A methionine on a helix of 1H-3-hydroxy-4-oxoquinaldine 2,4-dioxygenase marks the site addressed here by a 120-residue nanobody. Aromatic and aliphatic side chains surround it, and an acidic, proline-containing stretch runs nearby. All structures and binding effects described here are computed, and none is an experimental measurement.

Target sequence: MPEVQLHGIRVSYDDQGQGEPVLLFMPGWCGSRRVFDELARRCAQWRRALALDWRGHGRSERTTDDFGFGDLVDDALAVIEASRAQEVVPVAMAHAGWVAIELRRRLGVRILKLVLLDWIVLDPPPPFLGALRSLQDPAQWQQTRDQLFSMWLHGLDIPALTYYVREDMGSYPFEMWARAGREISDAYAKAGSPLQALANLDTPVPVLHLYAQPEDPEYLAAQQSFGAAHPWFQVSKLEARSHFPMYEVPGEMAMVIERSVAA

Starting nanobody: QVQLQESGGGLVQPGGSLRLSCAASGSLYSDYIMGWYRQTPGNQRELVATIRSTGRIKYADSLKGRFTISRENAENTVYLQMNSLKPEDTAIYYCKYLEIFWFATSIAYWGQGTQVTVSS

Structure prediction before any mutation:
């Protein structure tokens, strides 16, 4: 298993397949590259696929030191350079999309496209922001996390997904969930919405938002309207029941991603 | 944890009217979409009309003008008024209650369906 040292912090990643552009799979806060096990394996049939664990997560070095968004950008940059990937397509789960946008700012045209997975790309609604505040509260965070897990797993019987949510994501302590709440809140407050941040890039980057949830038809319609005005943005809605469509329809996702990247 | 109770279906002659109702009860969420879908034999369920917790309404383009969706204030009951009914409107009509949670999650509840038959 490859790793890179970054200022004394060990960052672990998987490296499989061959060919450029290289896919860089980036998990969400309080998760691990395990969420991509099946999807990255399938994508590796056509091109090289890297999947990292952020500092403090998964198989990367655990630390008691605080870190934030900028440190995750540095982790991703370090993996790109250590792997010697020249042309890269970040595949970002949810709020890792903020890192993907910053990778484009830092590396320019080496970032050929962004693939964003299941991300709230419009203005953050007050209930979402309220939940992020509750994750930062020592008295409320565990109940909020457990409610999130229950909602994500509702009506599903997929053992690998249940394990990822309850055992992998559930293994992180308050400090990690509070950090996630802070950093996600700050990113939205600074940038407004992900679609606004993308539109404000000096040079547009092609974007595919590949998502399953929420099943709000107004949410899909707003993205389609944005895409009609911005030819670099495309949205593809998956028929999956959870926030983790890579556990439900990984084959369809791999095909959509490959067709988008090869075009 | 949400129960839907549908009523109002039945047999009607062409040109007639029916009013469907759907009451949602249980542990209800504040951001939701309720509405009606219909299904004819051998086909997928198709949208008829929806109303969001904010009051925003959407109709299938082909049905606008003949069907009206409304909501009883503070009762979590939606109604579908169907006027000028045609044999083509014969279908099973399903109520749907969709809860929208802003951590990329939604939960759908469906009614048992109610038969609407427009005799020729």

Numbering is sequential along each chain and follows no antibody scheme. Initially, the nanobody's CDR3 spans the target's Phe128, Met151 and Gln213 to Asp216, while CDR2 residue Arg52 forms salt bridges with target Asp216 and Glu218. Each mutant is made from, and compared with, the incumbent, meaning the best design so far.

The CDR3 mutant I100R/F101W/S106N is predicted to bind far more weakly than the starting design. It yields no reliable complex, so its contacts cannot be read. Originally, Ile100 lies against target Asp216 and Phe101 against target Met151, while Ser106 hydrogen-bonds to target Gln213 and the Glu215 backbone. All the replacements are larger and may crowd the interface.

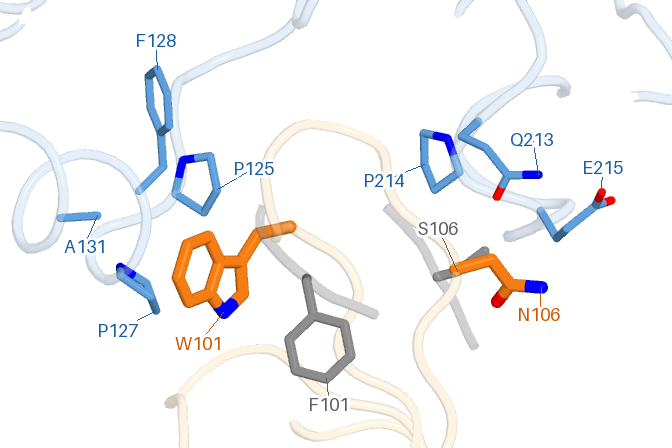
S106N and F101W with target Pro127, Phe128 and Gln213 to Glu215; in close-ups, old side chains are gray, new ones orange and target residues blue. The close-ups each come from a single predicted structure, whose polar contacts are dashed; the description keeps to bonds found in a majority of the models.

With K58Y in CDR2 and F101L in CDR3, the nanobody is predicted to bind far more tightly. Lys58 has no stable partner, whereas Tyr58 rests against target Glu218 and Ala221, plausibly because a rigid ring covers this helical surface better than a flexible chain. Leu101 preserves the contact with target Met151, and framework Leu47 now meets target Pro217. The mutations cannot be credited separately, and both enter the incumbent.

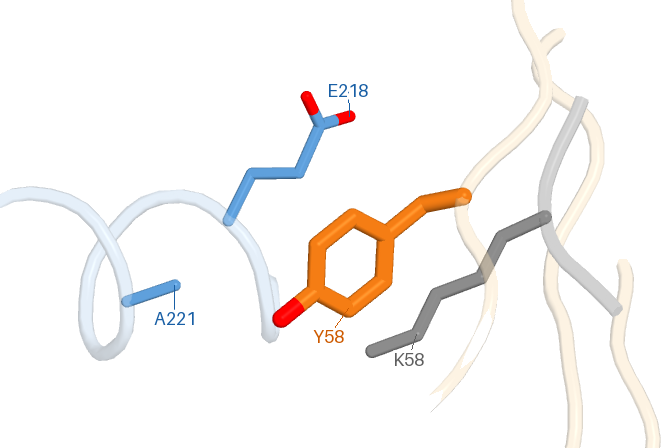
K58Y beside target Glu218 and Ala221.

Y58N/T105A is predicted to bind more weakly and is not retained. Asn58 loses the tyrosine's contacts with target Glu218 and Ala221. In CDR3, Thr105 sits against target Met151, which alanine only grazes. Both side chains shrink, so a loss of buried surface is a reasonable explanation.

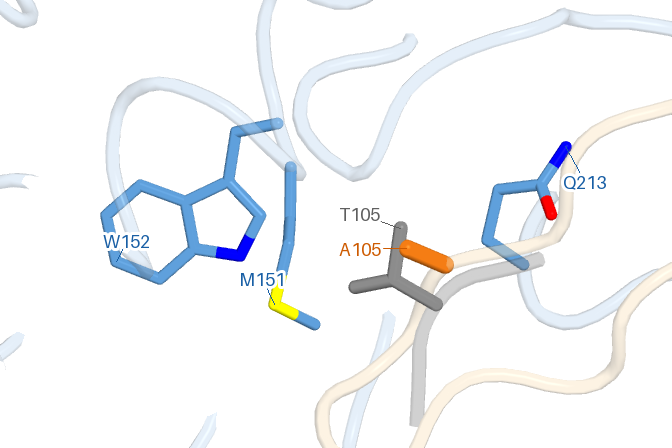
T105A with target Met151, Trp152 and Gln213.

Far weaker binding is predicted for W102Y/S106Q. The nanobody's Trp102 spreads across target Pro127, Ala131, Thr144, Gln147, Leu148 and Met151, but tyrosine keeps only Met151, suggesting that this patch suits the broader indole. Gln106 hydrogen-bonds to the target backbone at Glu215 and Asp216 but gives up the serine's bonds to Gln213. The incumbent stands.

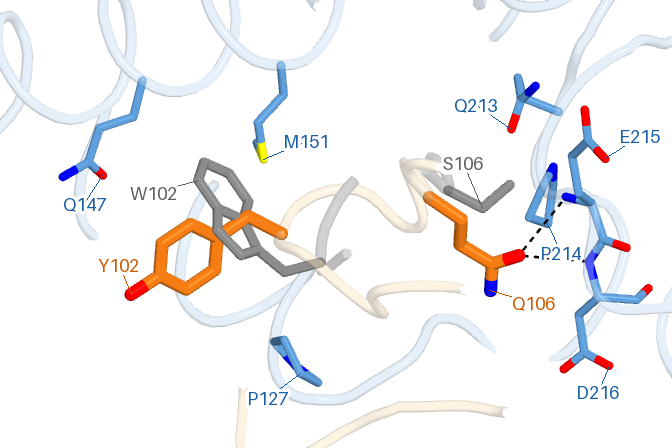
W102Y and S106Q with target Pro127, Gln147, Met151 and Gln213 to Asp216.

L98R/L101I is likewise predicted to bind far more weakly, and is dropped. No dependable binding mode emerges. In the incumbent, Leu98 lies against target Glu215 and Leu101 against target Met151. Arginine might seem a natural partner for glutamate, but its length, or isoleucine's branching near the backbone, could disturb CDR3.

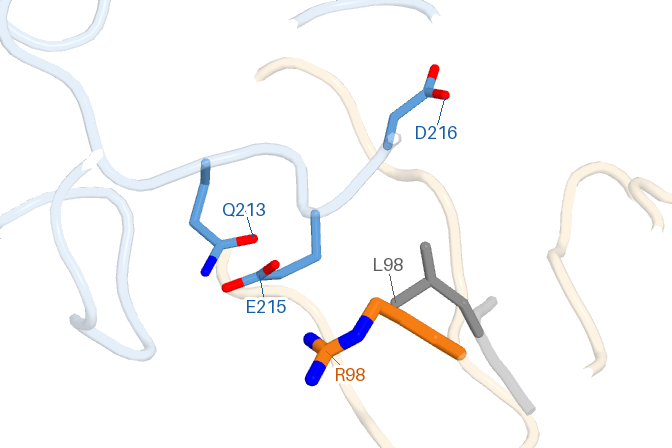
L98R near target Gln213, Glu215 and Asp216.

For Y58R/A108E, the prediction is much weaker binding, leaving the incumbent unchanged. Arg58 touches target Pro217 in place of Glu218 and Ala221. Ala108 skims target Glu215, whereas Glu108 finds no lasting partner, and the salt bridge from nanobody Lys96 to Glu215 disappears. Losing the tyrosine may matter, although its share cannot be separated.

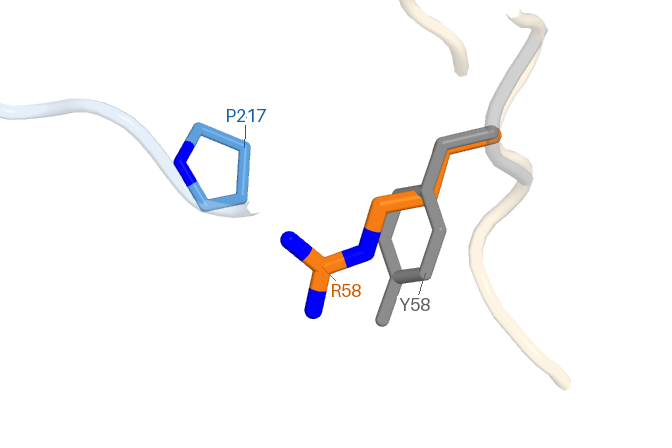
Y58R beside target Pro217, with the old binder laid onto the new pose.

The mutant L28I/Y58R/L101P is predicted to bind more weakly and is set aside. CDR1 position 28 has no stable target contact with either side chain, and Pro101 still meets target Met151. Arg58 again trades target Glu218 and Ala221 for Pro217, while nanobody Leu98 leaves target Glu215. The recurring pattern suggests that a positive charge at position 58 does not substitute for the ring.

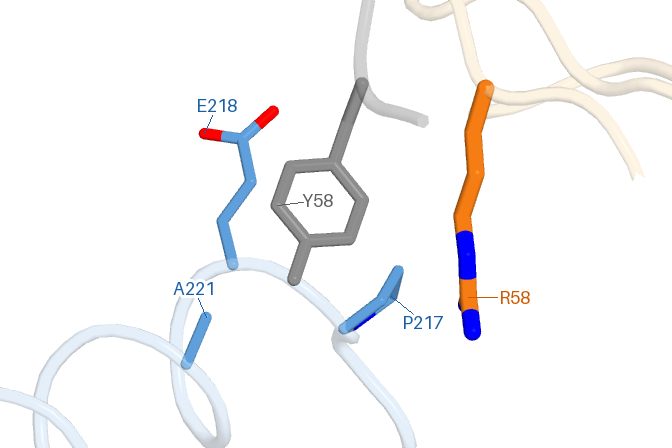
Y58R with target Pro217, Glu218 and Ala221.

Combining T50F, F103Y and I107T gives a nanobody predicted to bind far more weakly, and none is kept. Phe50 in CDR2 presses on target Pro217, which threonine only brushes, and on Glu218, which nanobody Tyr58 loses. Tyr103 gains a hydrogen bond to target His95 but abandons the phenylalanine's contacts with Ala131 and Leu132. Thr107 retains little of the isoleucine's hold on target His154. The new contacts apparently do not repay those displaced.

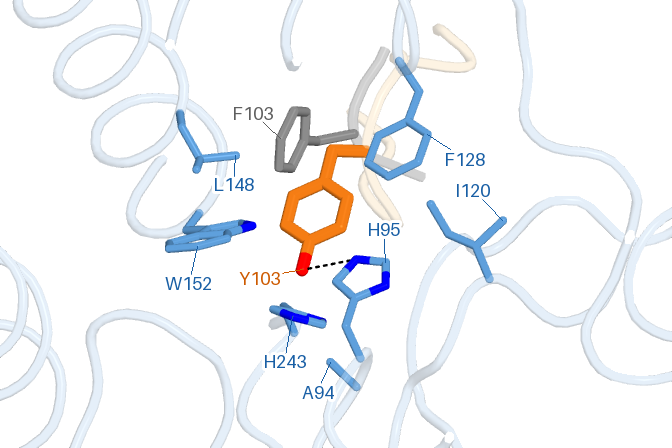
F103Y among target His95, Ile120, Phe128, Leu148 and Trp152.

R56K/S106N/I107H is predicted to bind much more weakly than the incumbent, which remains in place. The mutant cannot be positioned with confidence. It alters the salt bridge from Arg56 to target Glu218, the packing of Ile107 on target His154, and the hydrogen bonds of Ser106. Another setback involving position 106 hints that serine's compact hydroxyl suits the target loop.

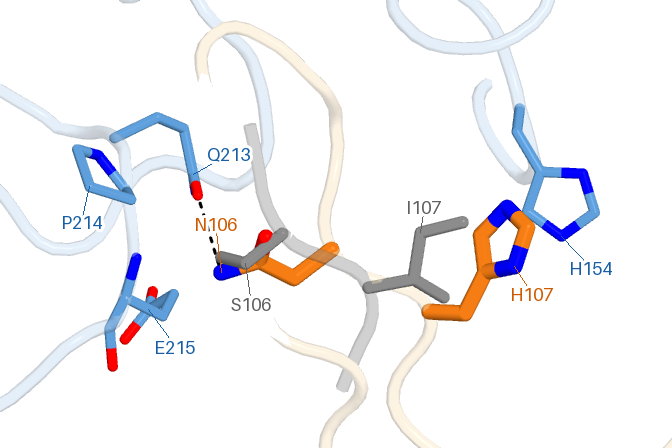
S106N and I107H with target His154 and Gln213 to Glu215.

Tighter binding is predicted for L28I/F103N, which becomes the incumbent. Position 28 still lacks a steady partner. Phe103 reaches target Phe128, Ala131, Leu132, Leu148 and Trp152, whereas Asn103 touches just Leu148 and Met151. Nanobody Thr105 gains a contact with target Gln213, but Arg52 loses its salt bridge to target Glu218. The contacts do not readily explain the improvement; the smaller residue may let CDR3 settle differently.

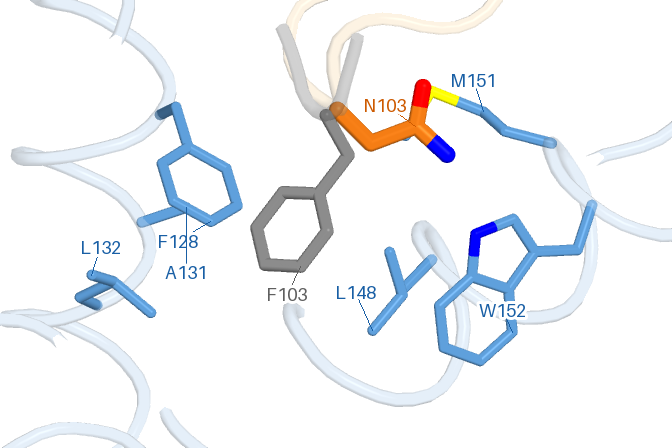
F103N with target Phe128, Ala131, Leu132, Leu148, Met151 and Trp152.

T50R/K96A/T105Y is predicted to bind far more weakly and goes no further. No credible complex is obtained. The mutations remove the salt bridge from Lys96 to target Glu215 and add bulk where Thr50 skirts target Pro217 and Thr105 meets target Gln213. Crowding is plausible, as phenylalanine at position 50 also accompanies a large predicted loss.

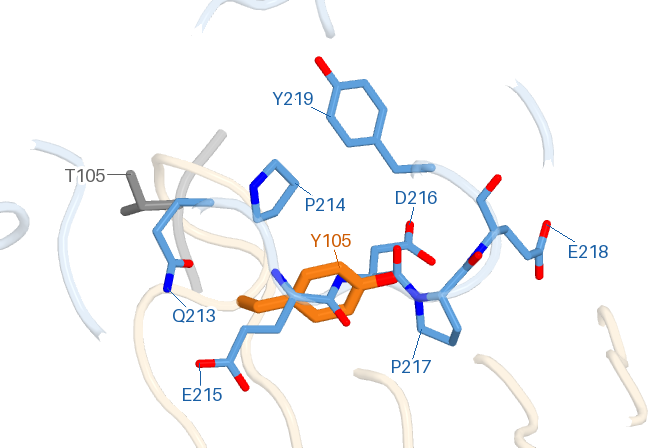
T105Y beside target Gln213 to Tyr219, with the variant laid onto the earlier design's pose.

With I100S/Y109L, predicted binding is again much weaker, and the incumbent holds. Ile100 and Tyr109 only brush target Asp216 and His154, respectively, and neither replacement keeps a stable contact. Elsewhere, nanobody Ala104 leaves target Ile120 and Thr105 leaves target Gln213. Such light direct contacts hardly account for the size of the loss, so the original residues may help support the shape of CDR3.

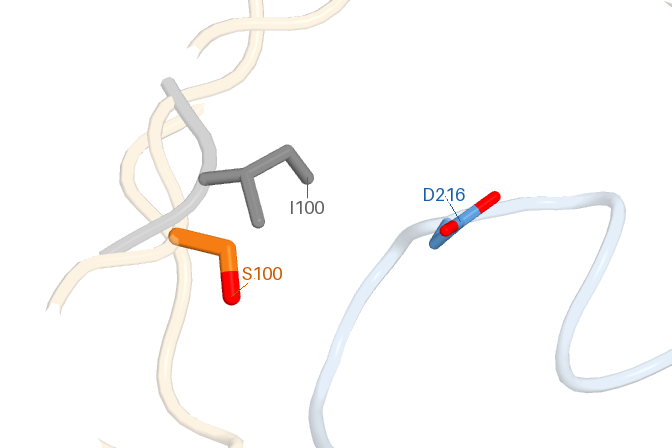
I100S near target Asp216.

The pair N103I/S106N is predicted to bind far more weakly and is discarded. Its placement on the target is uncertain. Isoleucine might appear to suit target Leu148 and Met151, the neighbors of Asn103, but any benefit is obscured by the accompanying loss of Ser106. Every mutant carrying Asn106 to this point lacks a trustworthy pose, though none tests it alone.

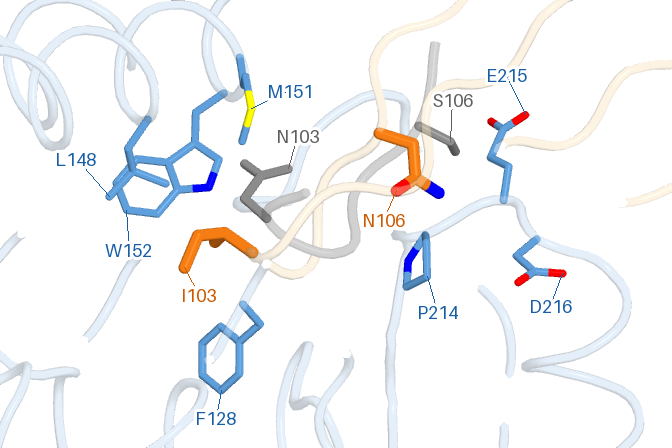
N103I and S106N with target Leu148, Met151, Trp152 and Pro214 to Asp216.

T54S/A104F/A108E is predicted to bind more tightly and replaces the incumbent. Position 54 in CDR2 makes no stable contact before or after. Ala104 touches only target Ile120, while Phe104 extends to Pro125, Pro214 and Tyr219, apparently filling a largely nonpolar recess. Nanobody Arg52 also regains its salt bridge to target Glu218. Glu108 sits against the like-charged target Glu215, whose salt bridge with nanobody Lys96 is lost. The phenylalanine is thus the likeliest contributor, although it is not isolated.

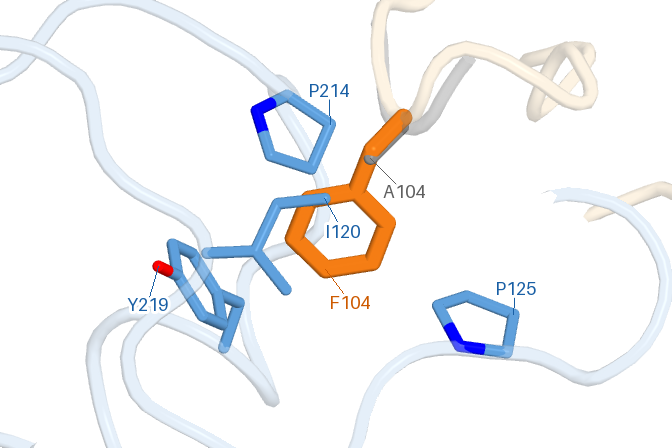
A104F among target Ile120, Pro125, Pro214 and Tyr219.

Y29F/E99Q is predicted to bind about as tightly as the incumbent and is not adopted. Neither position, in CDR1 and CDR3 respectively, engages the target steadily in either form, which fits the small effect of removing a hydroxyl and a charge.

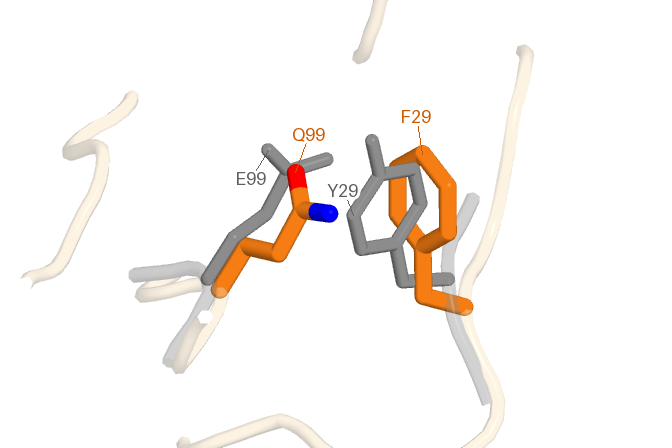
Y29F and E99Q, with no target residue close enough to be drawn.

The best design overall carries L28I, T54S, K58Y, F101L, F103N, A104F and A108E. It is predicted to bind far more tightly than the starting nanobody, through a confidently modelled interface.

Final nanobody: QVQLQESGGGLVQPGGSLRLSCAASGSIYSDYIMGWYRQTPGNQRELVATIRSSGRIYYADSLKGRFTISRENAENTVYLQMNSLKPEDTAIYYCKYLEILWNFTSIEYWGQGTQVTVSS

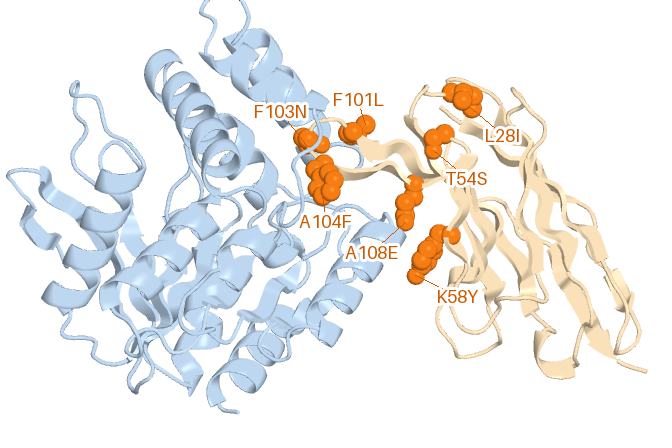
The final complex, with the target pale blue, the nanobody pale orange and side chains that differ from the start as orange spheres.

For this target, the predictions favor aromatic side chains at distinct nanobody positions: Tyr58 over target Glu218 and Ala221, Trp102 across the patch from target Pro127 to Met151, and Phe104 between target Ile120 and Tyr219. Leu101 and the modestly sized Asn103 suit target Met151. Compact Thr105 and hydrogen-bonding Ser106 fit beside target Gln213, while aliphatic Leu98 and Ile107 cover target Glu215 and His154. Arg52 and Arg56 complement the target's acidic Asp216 and Glu218.

The predictions argue against enlarging positions 50 and 106, replacing Tyr58 or Trp102, shrinking the Ile100 and Tyr109 pair, or adding arginine simply because a carboxylate is near. Glu108 appears tolerated in the final combination, with no evidence that it helps. Because every mutant combines mutations, these preferences remain inferences about the individual positions.